# Editing a minibinder against gamma-glutamylcyclotransferase

The starting design is a helical, 64-residue minibinder modelled against a bacterial gamma-glutamylcyclotransferase. Every structure and effect on binding described here comes from computation, not experiment.

Target sequence: MYYFAYGSNMNLDQMKIRCPDSIFIRRVFLTGYRFVYDGKSYSRRGGVANIVKSAEDIVWGGLFEITESCLKNLDEYEGYPSFYNRKEFQVQDDERNFFNAIAYYRTGKVPSEPSSSYRQEVIQGARDCGLPEEYIKENL

Starting binder: MLELFRYILSNPEARKEALEEVNKVLKWEDLKEYFTEEEIEKMLEKYGSEDNVLIYVLYVAQPN

The binder's body rests against target Y42, F83 and E76. Its tail, residues 61–64, hydrogen-bonds through its backbone to target S43, R18 and R44, and ends among target Y6, S8, E78 and Y118. Each step edits the running best, initially this design.

## Step 1: V25L + Y34V + V57W

Binder V25 grazes target Y42, V57 rests on it, and Y34 covers target K40, S41 and Y42. Would these edits make a poorer binder?

Prediction: Yes, a far poorer one. The variant cannot be placed reliably, so its contacts are unknown. Reshaping three side chains around target Y42 may spoil the fit. The starting design stays.

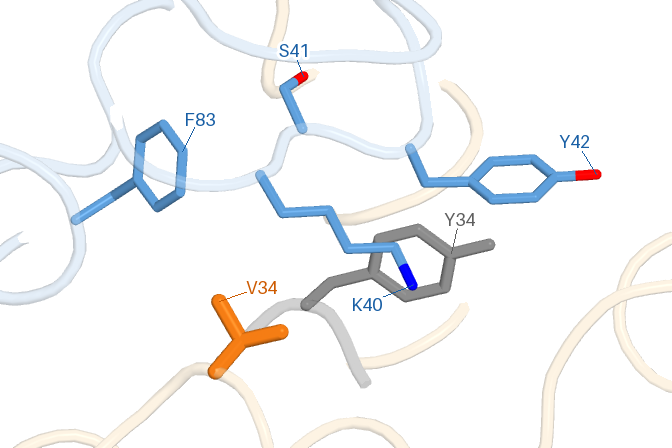
Y34V near target K40, S41, Y42 and F83, with the old side chain gray, the new one orange and target residues blue. Throughout, dashed lines are the polar contacts of just the one model drawn; the discussion ignores those that don't recur across predictions.

## Step 2: F35V + V60L

Binder F35 touches target F83, and binder V60 touches target E76 and Y77. Do the edits give better affinity than the running best has?

Prediction: No, poorer computed affinity, so neither is kept. Both positions retain their partners, while binder R6 loses its hydrogen bond to target N73. Valine may cover target F83 less well than a ring does.

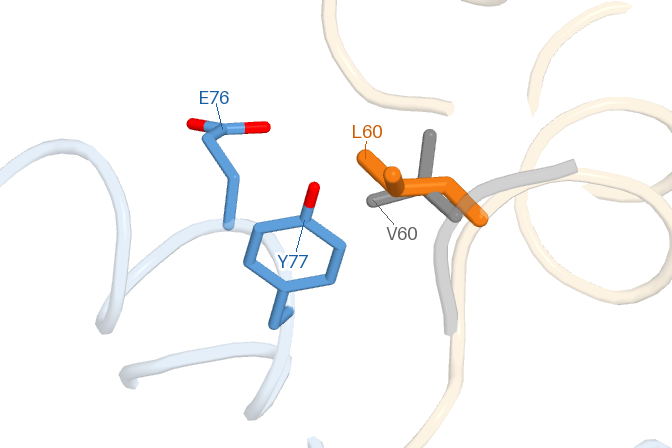
V60L beside target E76 and Y77.

## Step 3: F35L + E39H + P63F

Binder F35 meets target F83, E39 forms a salt bridge with target K109, and P63 lies against target R44 and Y84. What would these edits do to binding?

Prediction: It would probably weaken, and the edits are dropped. No dependable pose emerges. Losing the acid's charge or proline's stiffness could contribute.

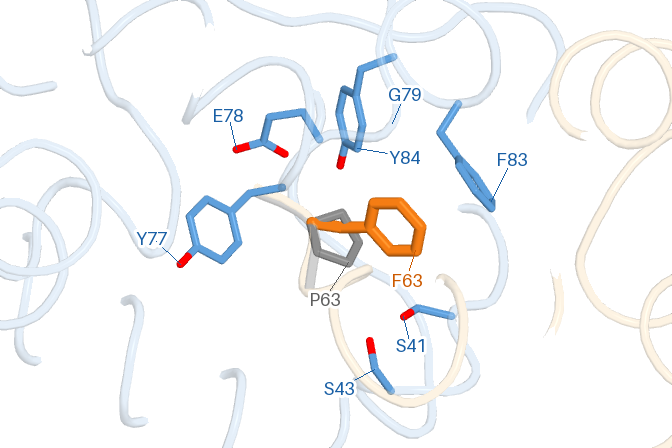
P63F among target Y77, E78, F83 and Y84.

## Step 4: L26V + E33R + K46H + P63V

Binder L26 touches target Y42, E33 grazes target K40, K46 pairs with target E76, and the P63 backbone bonds to target R44. Determine whether binding rises after these edits.

Prediction: No, modelled binding falls, and the starting design remains. The pose is uncertain, but histidine, shorter and mostly neutral, may replace lysine poorly beside target E76.

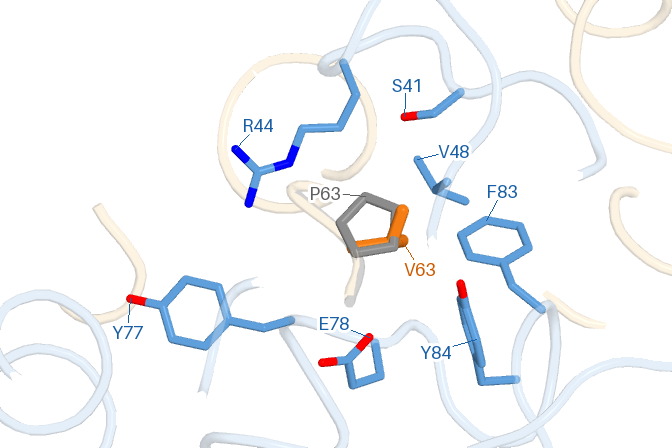
P63V near target R44, V48, F83 and Y84.

## Step 5: M1W + Y56V + P63N

Binder M1 brushes target Y77, Y56 hydrogen-bonds to the backbone of target E76 and G79, and P63 meets target R44 and Y84. With these edits, would the binder be poorer?

Prediction: Yes, much poorer, so they are discarded. There is no trustworthy pose to inspect. Valine cannot make tyrosine's side-chain hydrogen bonds, which is one plausible cost.

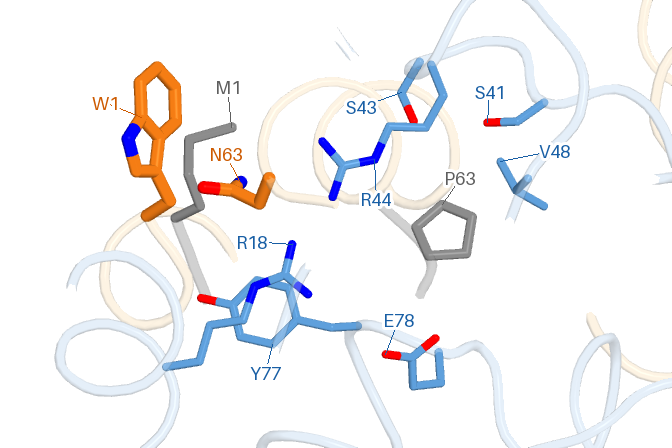
P63N and M1W, overlaid on the earlier design's pose, with target R18, R44 and Y77.

## Step 6: E39Q + K42L + Y56R

Binder E39 pairs with target K109, K42 touches target S82, and Y56 contacts target E76, G79 and F83. Does this set give better affinity?

Prediction: No, far poorer expected affinity, and the set is rejected. Its placement is unresolved, though neutralizing a salt bridge and trading a ring for a flexible cation could both hurt.

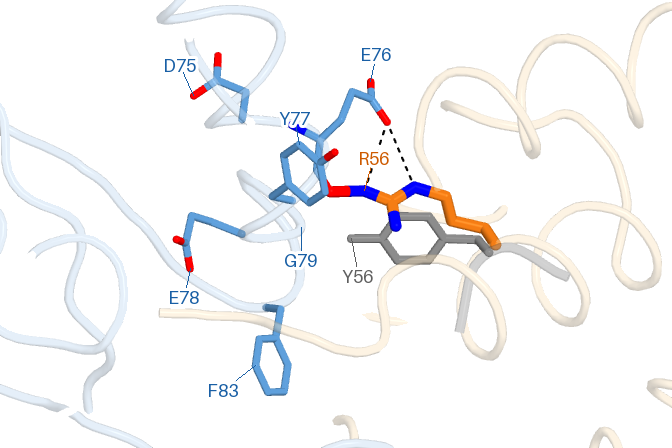
Y56R beside target E76, G79 and F83.

## Step 7: N23K + Q62D + N64Q

Binder N23 has no lasting contact, the Q62 backbone bonds to target R18, and N64 nestles among target Y6, S8, A49 and Y84. What would happen to binding with these edits?

Prediction: It would likely improve, making this the running best. Binder D62 adds salt bridges to target R18 and R44, plus hydrogen bonds to target S43 and the Y77 backbone. Binder Q64 keeps the bond to target Y6 and leans on target E78 instead of A49, while binder K23 stays unengaged. An acid between two arginines seems the likeliest benefit, though it is not tested alone.

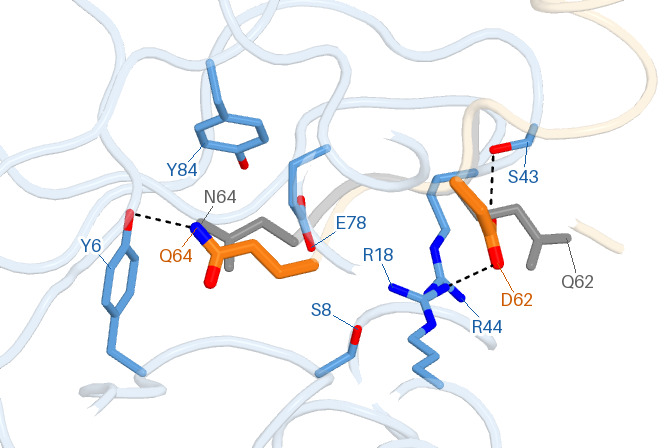
N64Q and Q62D with target Y6, R18, S43, R44 and E78.

## Step 8: L58Y + A61M

Binder L58 rests on target Y42, while A61 offers only a backbone hydrogen bond to target S43. Determine whether binding rises after both edits.

Prediction: Yes, computed binding rises, and both carry forward. Binder M61 keeps that bond and reaches target F83, and binder Y58 stays on target Y42. Either larger side chain may bury more of the target's aromatic surface.

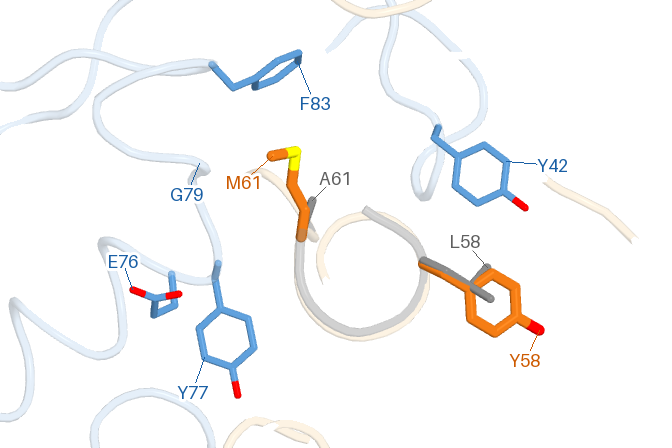
A61M and L58Y with target Y42, G79 and F83.

## Step 9: Y34F + F35I + Y58D + M61I

Binder Y34 and Y58 touch target Y42, and binder F35 and M61 touch target F83. Suppose these edits were present. Would the binder be poorer?

Prediction: Yes, far poorer, so none is retained. Binder F34 and I35 keep their partners, and D58 even hydrogen-bonds to target Y42, but binder I61 meets target G79 instead of F83. That shift, or the cost of stripping water from aspartate, may be responsible.

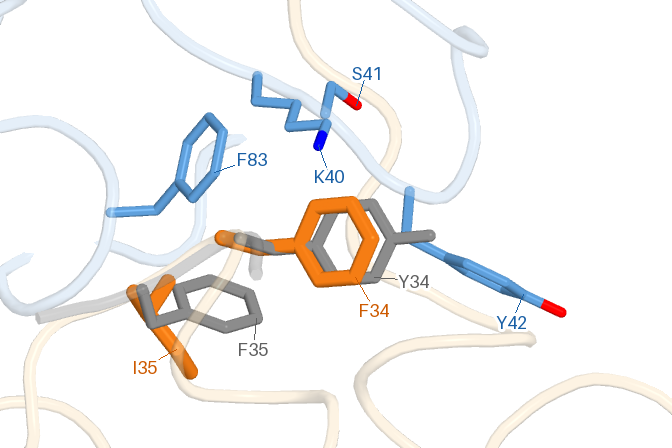
Y34F and F35I against target K40, S41, Y42 and F83.

## Step 10: F5L + E45K + Y59F + V60I

Binder F5 skims target E76 and V60 rests on it, while binder E45 and Y59 lack steady partners. Do these edits give better affinity?

Prediction: Yes, better modelled affinity, and all four join the running best. Binder L5 and I60 meet target E76 much as before, and the other two remain unengaged. The contacts do not explain the gain.

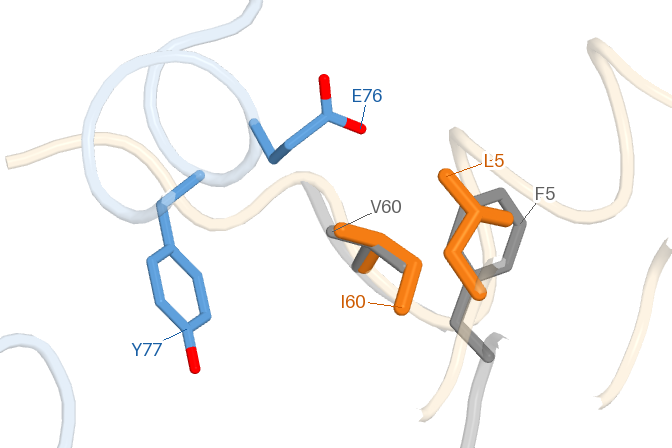
V60I and F5L near target E76 and Y77.

## Step 11: E33Y + Y34W + M61I + P63R

Binder E33 now forms a salt bridge with target K40, which Y34 also touches. Binder M61 and P63 both meet target F83. What would these edits do to binding?

Prediction: It would probably weaken sharply, so they are set aside. No pose is convincing. Removing the acid near target K40, or adding positive charge near target R44, might contribute.

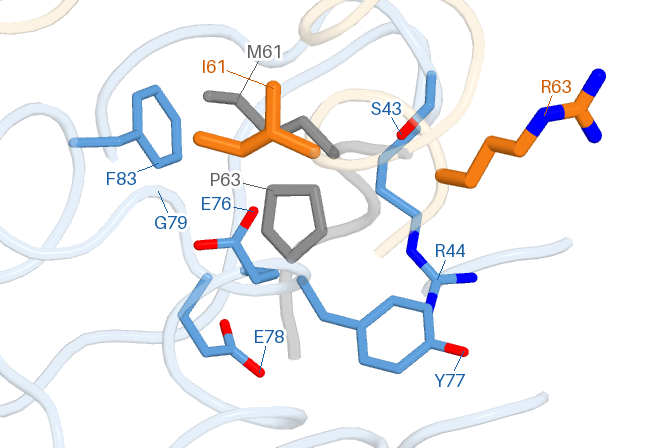
P63R and M61I, superimposed on the earlier design's pose, near target R44, G79 and F83.

## Step 12: E39M + P63L

Binder E39 pairs with target K109, and P63 fits against target S41, V48 and F83. Determine whether binding rises after these edits.

Prediction: No, it is expected to fall, and the running best stands. Binder M39 loses the salt bridge. Binder L63 gains backbone bonds to target S8 and Y77 but leaves S41 and V48. The new bonds apparently cannot offset the lost charge pair or proline's fit.

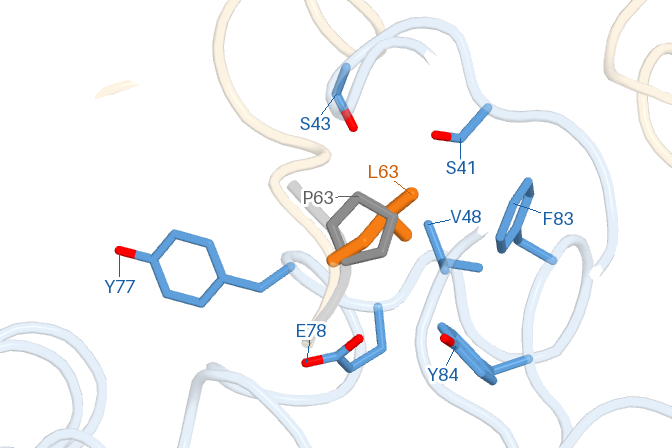
P63L among target S41, V48, Y77 and F83.

## Step 13: E33K + K46V + Q64M

Binder E33 and K46 form salt bridges with target K40 and E76 respectively, and binder Q64 hydrogen-bonds to target Y6. Would the edited binder be poorer?

Prediction: Yes, poorer, so it is not kept. All three interactions vanish, as does the bond from binder Y47 to target E76. Binder M64 adds packing with target A49 and Y104, probably too little to repay the polar losses.

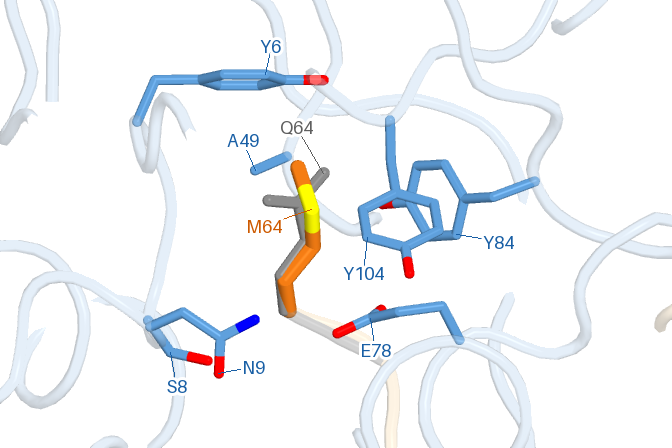
Q64M among target Y6, A49, E78, Y84 and Y104.

## Step 14: M1G + M61I

Binder M1 only brushes target E76, while M61 lies against target F83. Does this pair give better affinity?

Prediction: No, much poorer computed affinity, and both methionines stay. Binder G1 grazes target Y77, and binder L2 loses its packing there. Binder I61 again trades target F83 for G79, suggesting that branched isoleucine lacks methionine's reach, though M1G may share the blame.

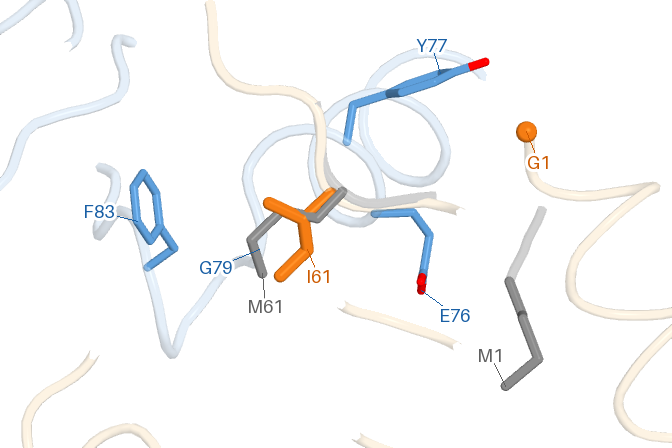
M61I and M1G with target E76, Y77, G79 and F83.

## Step 15: I60V + M61P + D62I + P63S

Binder I60 touches target E76, M61 and P63 touch target F83, and D62 bridges target R18 and R44. How would binding respond to these edits?

Prediction: It would probably weaken greatly, so the existing tail stays. Binder V60 and P61 take over the backbone bonds to target S43 and R18, suggesting a slip of one residue. Both salt bridges disappear, and binder Q64 bonds to target Y3 instead of Y6.

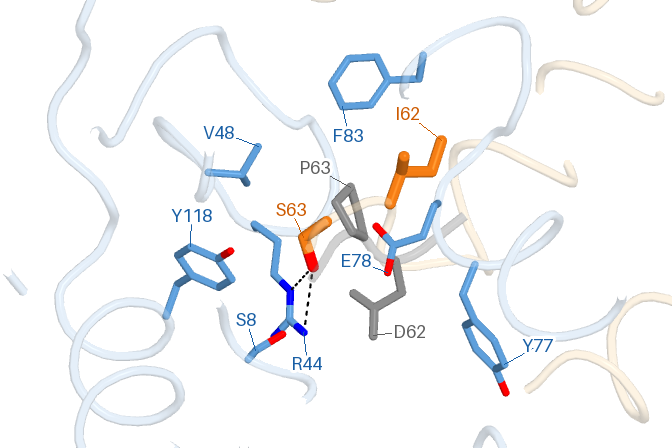
P63S and D62I near target R44, V48, E78, F83 and Y118.

## Step 16: Y47F + Y56H + P63R + Q64D

Binder Y47 and Y56 hydrogen-bond to target E76, P63 meets target V48, and Q64 lies against target E78. Determine whether binding rises after this set.

Prediction: No, modelled binding falls steeply, and the set is dropped. Binder F47 and H56 lose those bonds. Binder R63 sits near target R18, and binder D64 near target E78, so repulsion between like charges probably adds to the damage.

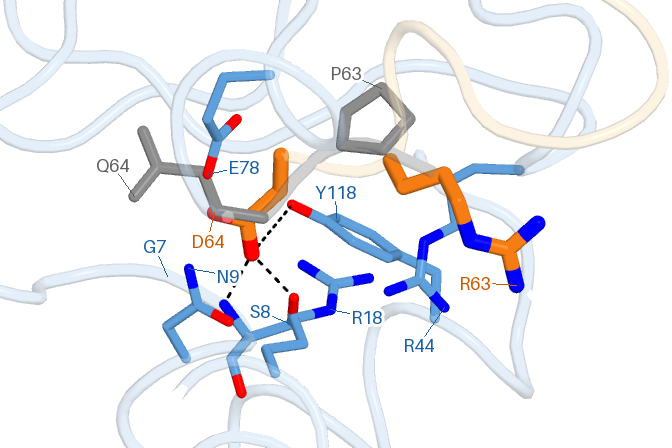
Q64D and P63R with target S8, R18, R44 and E78.

## Step 17: L26W + F35I + V57N

Binder L26 and V57 rest on target Y42, and F35 on target F83. Would these edits leave a poorer binder?

Prediction: Yes, a much poorer one, and the running best holds. Binder W26 and I35 retain their partners, but N57 has no stable contact. Thinner hydrophobic cover on target Y42 is one possible cause.

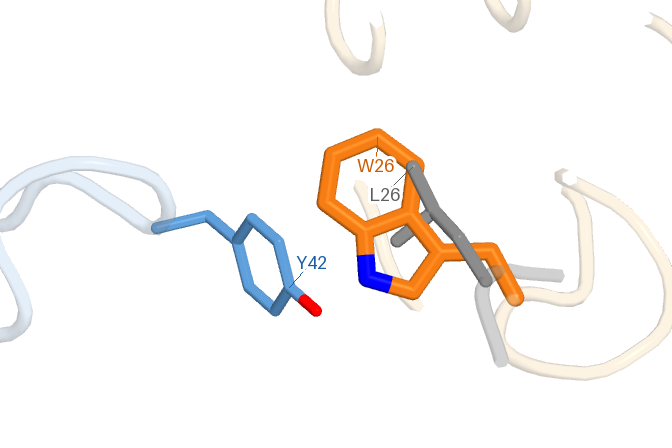
L26W beside target Y42.

## Step 18: Y56F + D62F

Binder Y56 bonds to the backbone of target E76 and G79, and D62 pairs with target R18 and R44. Do two phenylalanines give better affinity?

Prediction: No, poorer expected affinity, so neither is adopted. Binder F56 touches target E76 and G79 without hydrogen bonds, and binder F62 touches target S43 and R44 without salt bridges. Packing seems an inadequate substitute for these polar interactions.

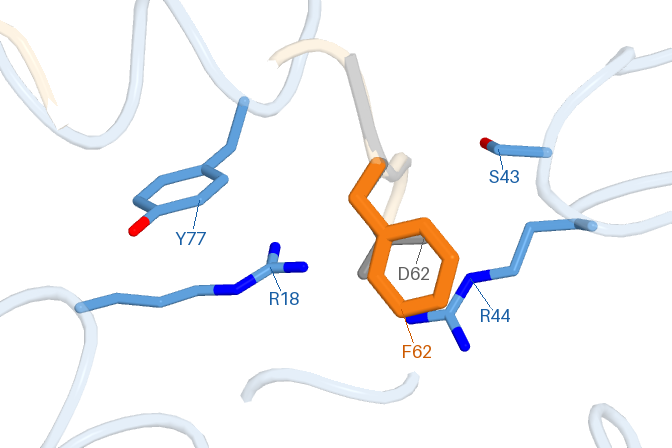
D62F among target R18, S43, R44 and Y77.

## What this target wants from a binder

The best design overall comes from step 10 and is predicted to bind far better than the start, with a confidently modelled interface. It carries F5L + N23K + E45K + L58Y + Y59F + V60I + A61M + Q62D + N64Q.

Final binder: MLELLRYILSNPEARKEALEEVKKVLKWEDLKEYFTEEEIEKMLKKYGSEDNVLIYVYFIMDPQ

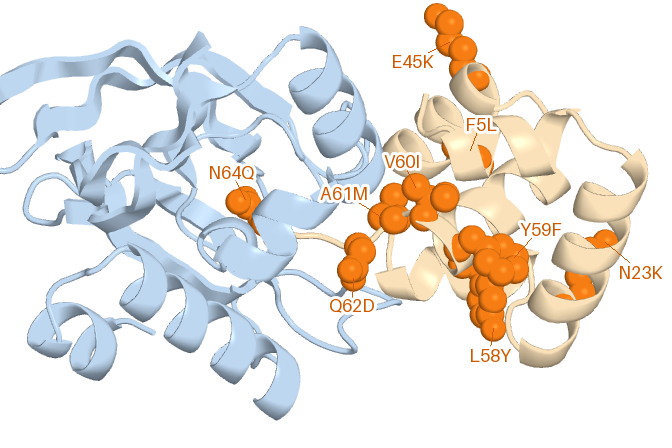
The final complex, with the target pale blue, the binder pale orange and side chains that differ from the start as orange spheres.

Because edits always come in groups, preferences at single positions are inferences. In the binder's tail, the predictions favor a long, unbranched hydrophobic residue at 61 for target F83, aspartate at 62 between target R18 and R44, proline at 63, and a neutral amide at 64 for target Y6.

In the binder's body, they favor nonpolar or aromatic residues at 26, 34, 57 and 58 around target Y42, and phenylalanine at 35 for target F83. Binder K46, Y47 and Y56 supply a positive charge and two hydroxyls for target E76, while acids at 33 and 39 meet target K40 and K109.

The predictions argue against isoleucine at 61, replacing the proline at 63, removing those hydroxyls or salt bridges, and placing like charges beside target R18 or E78.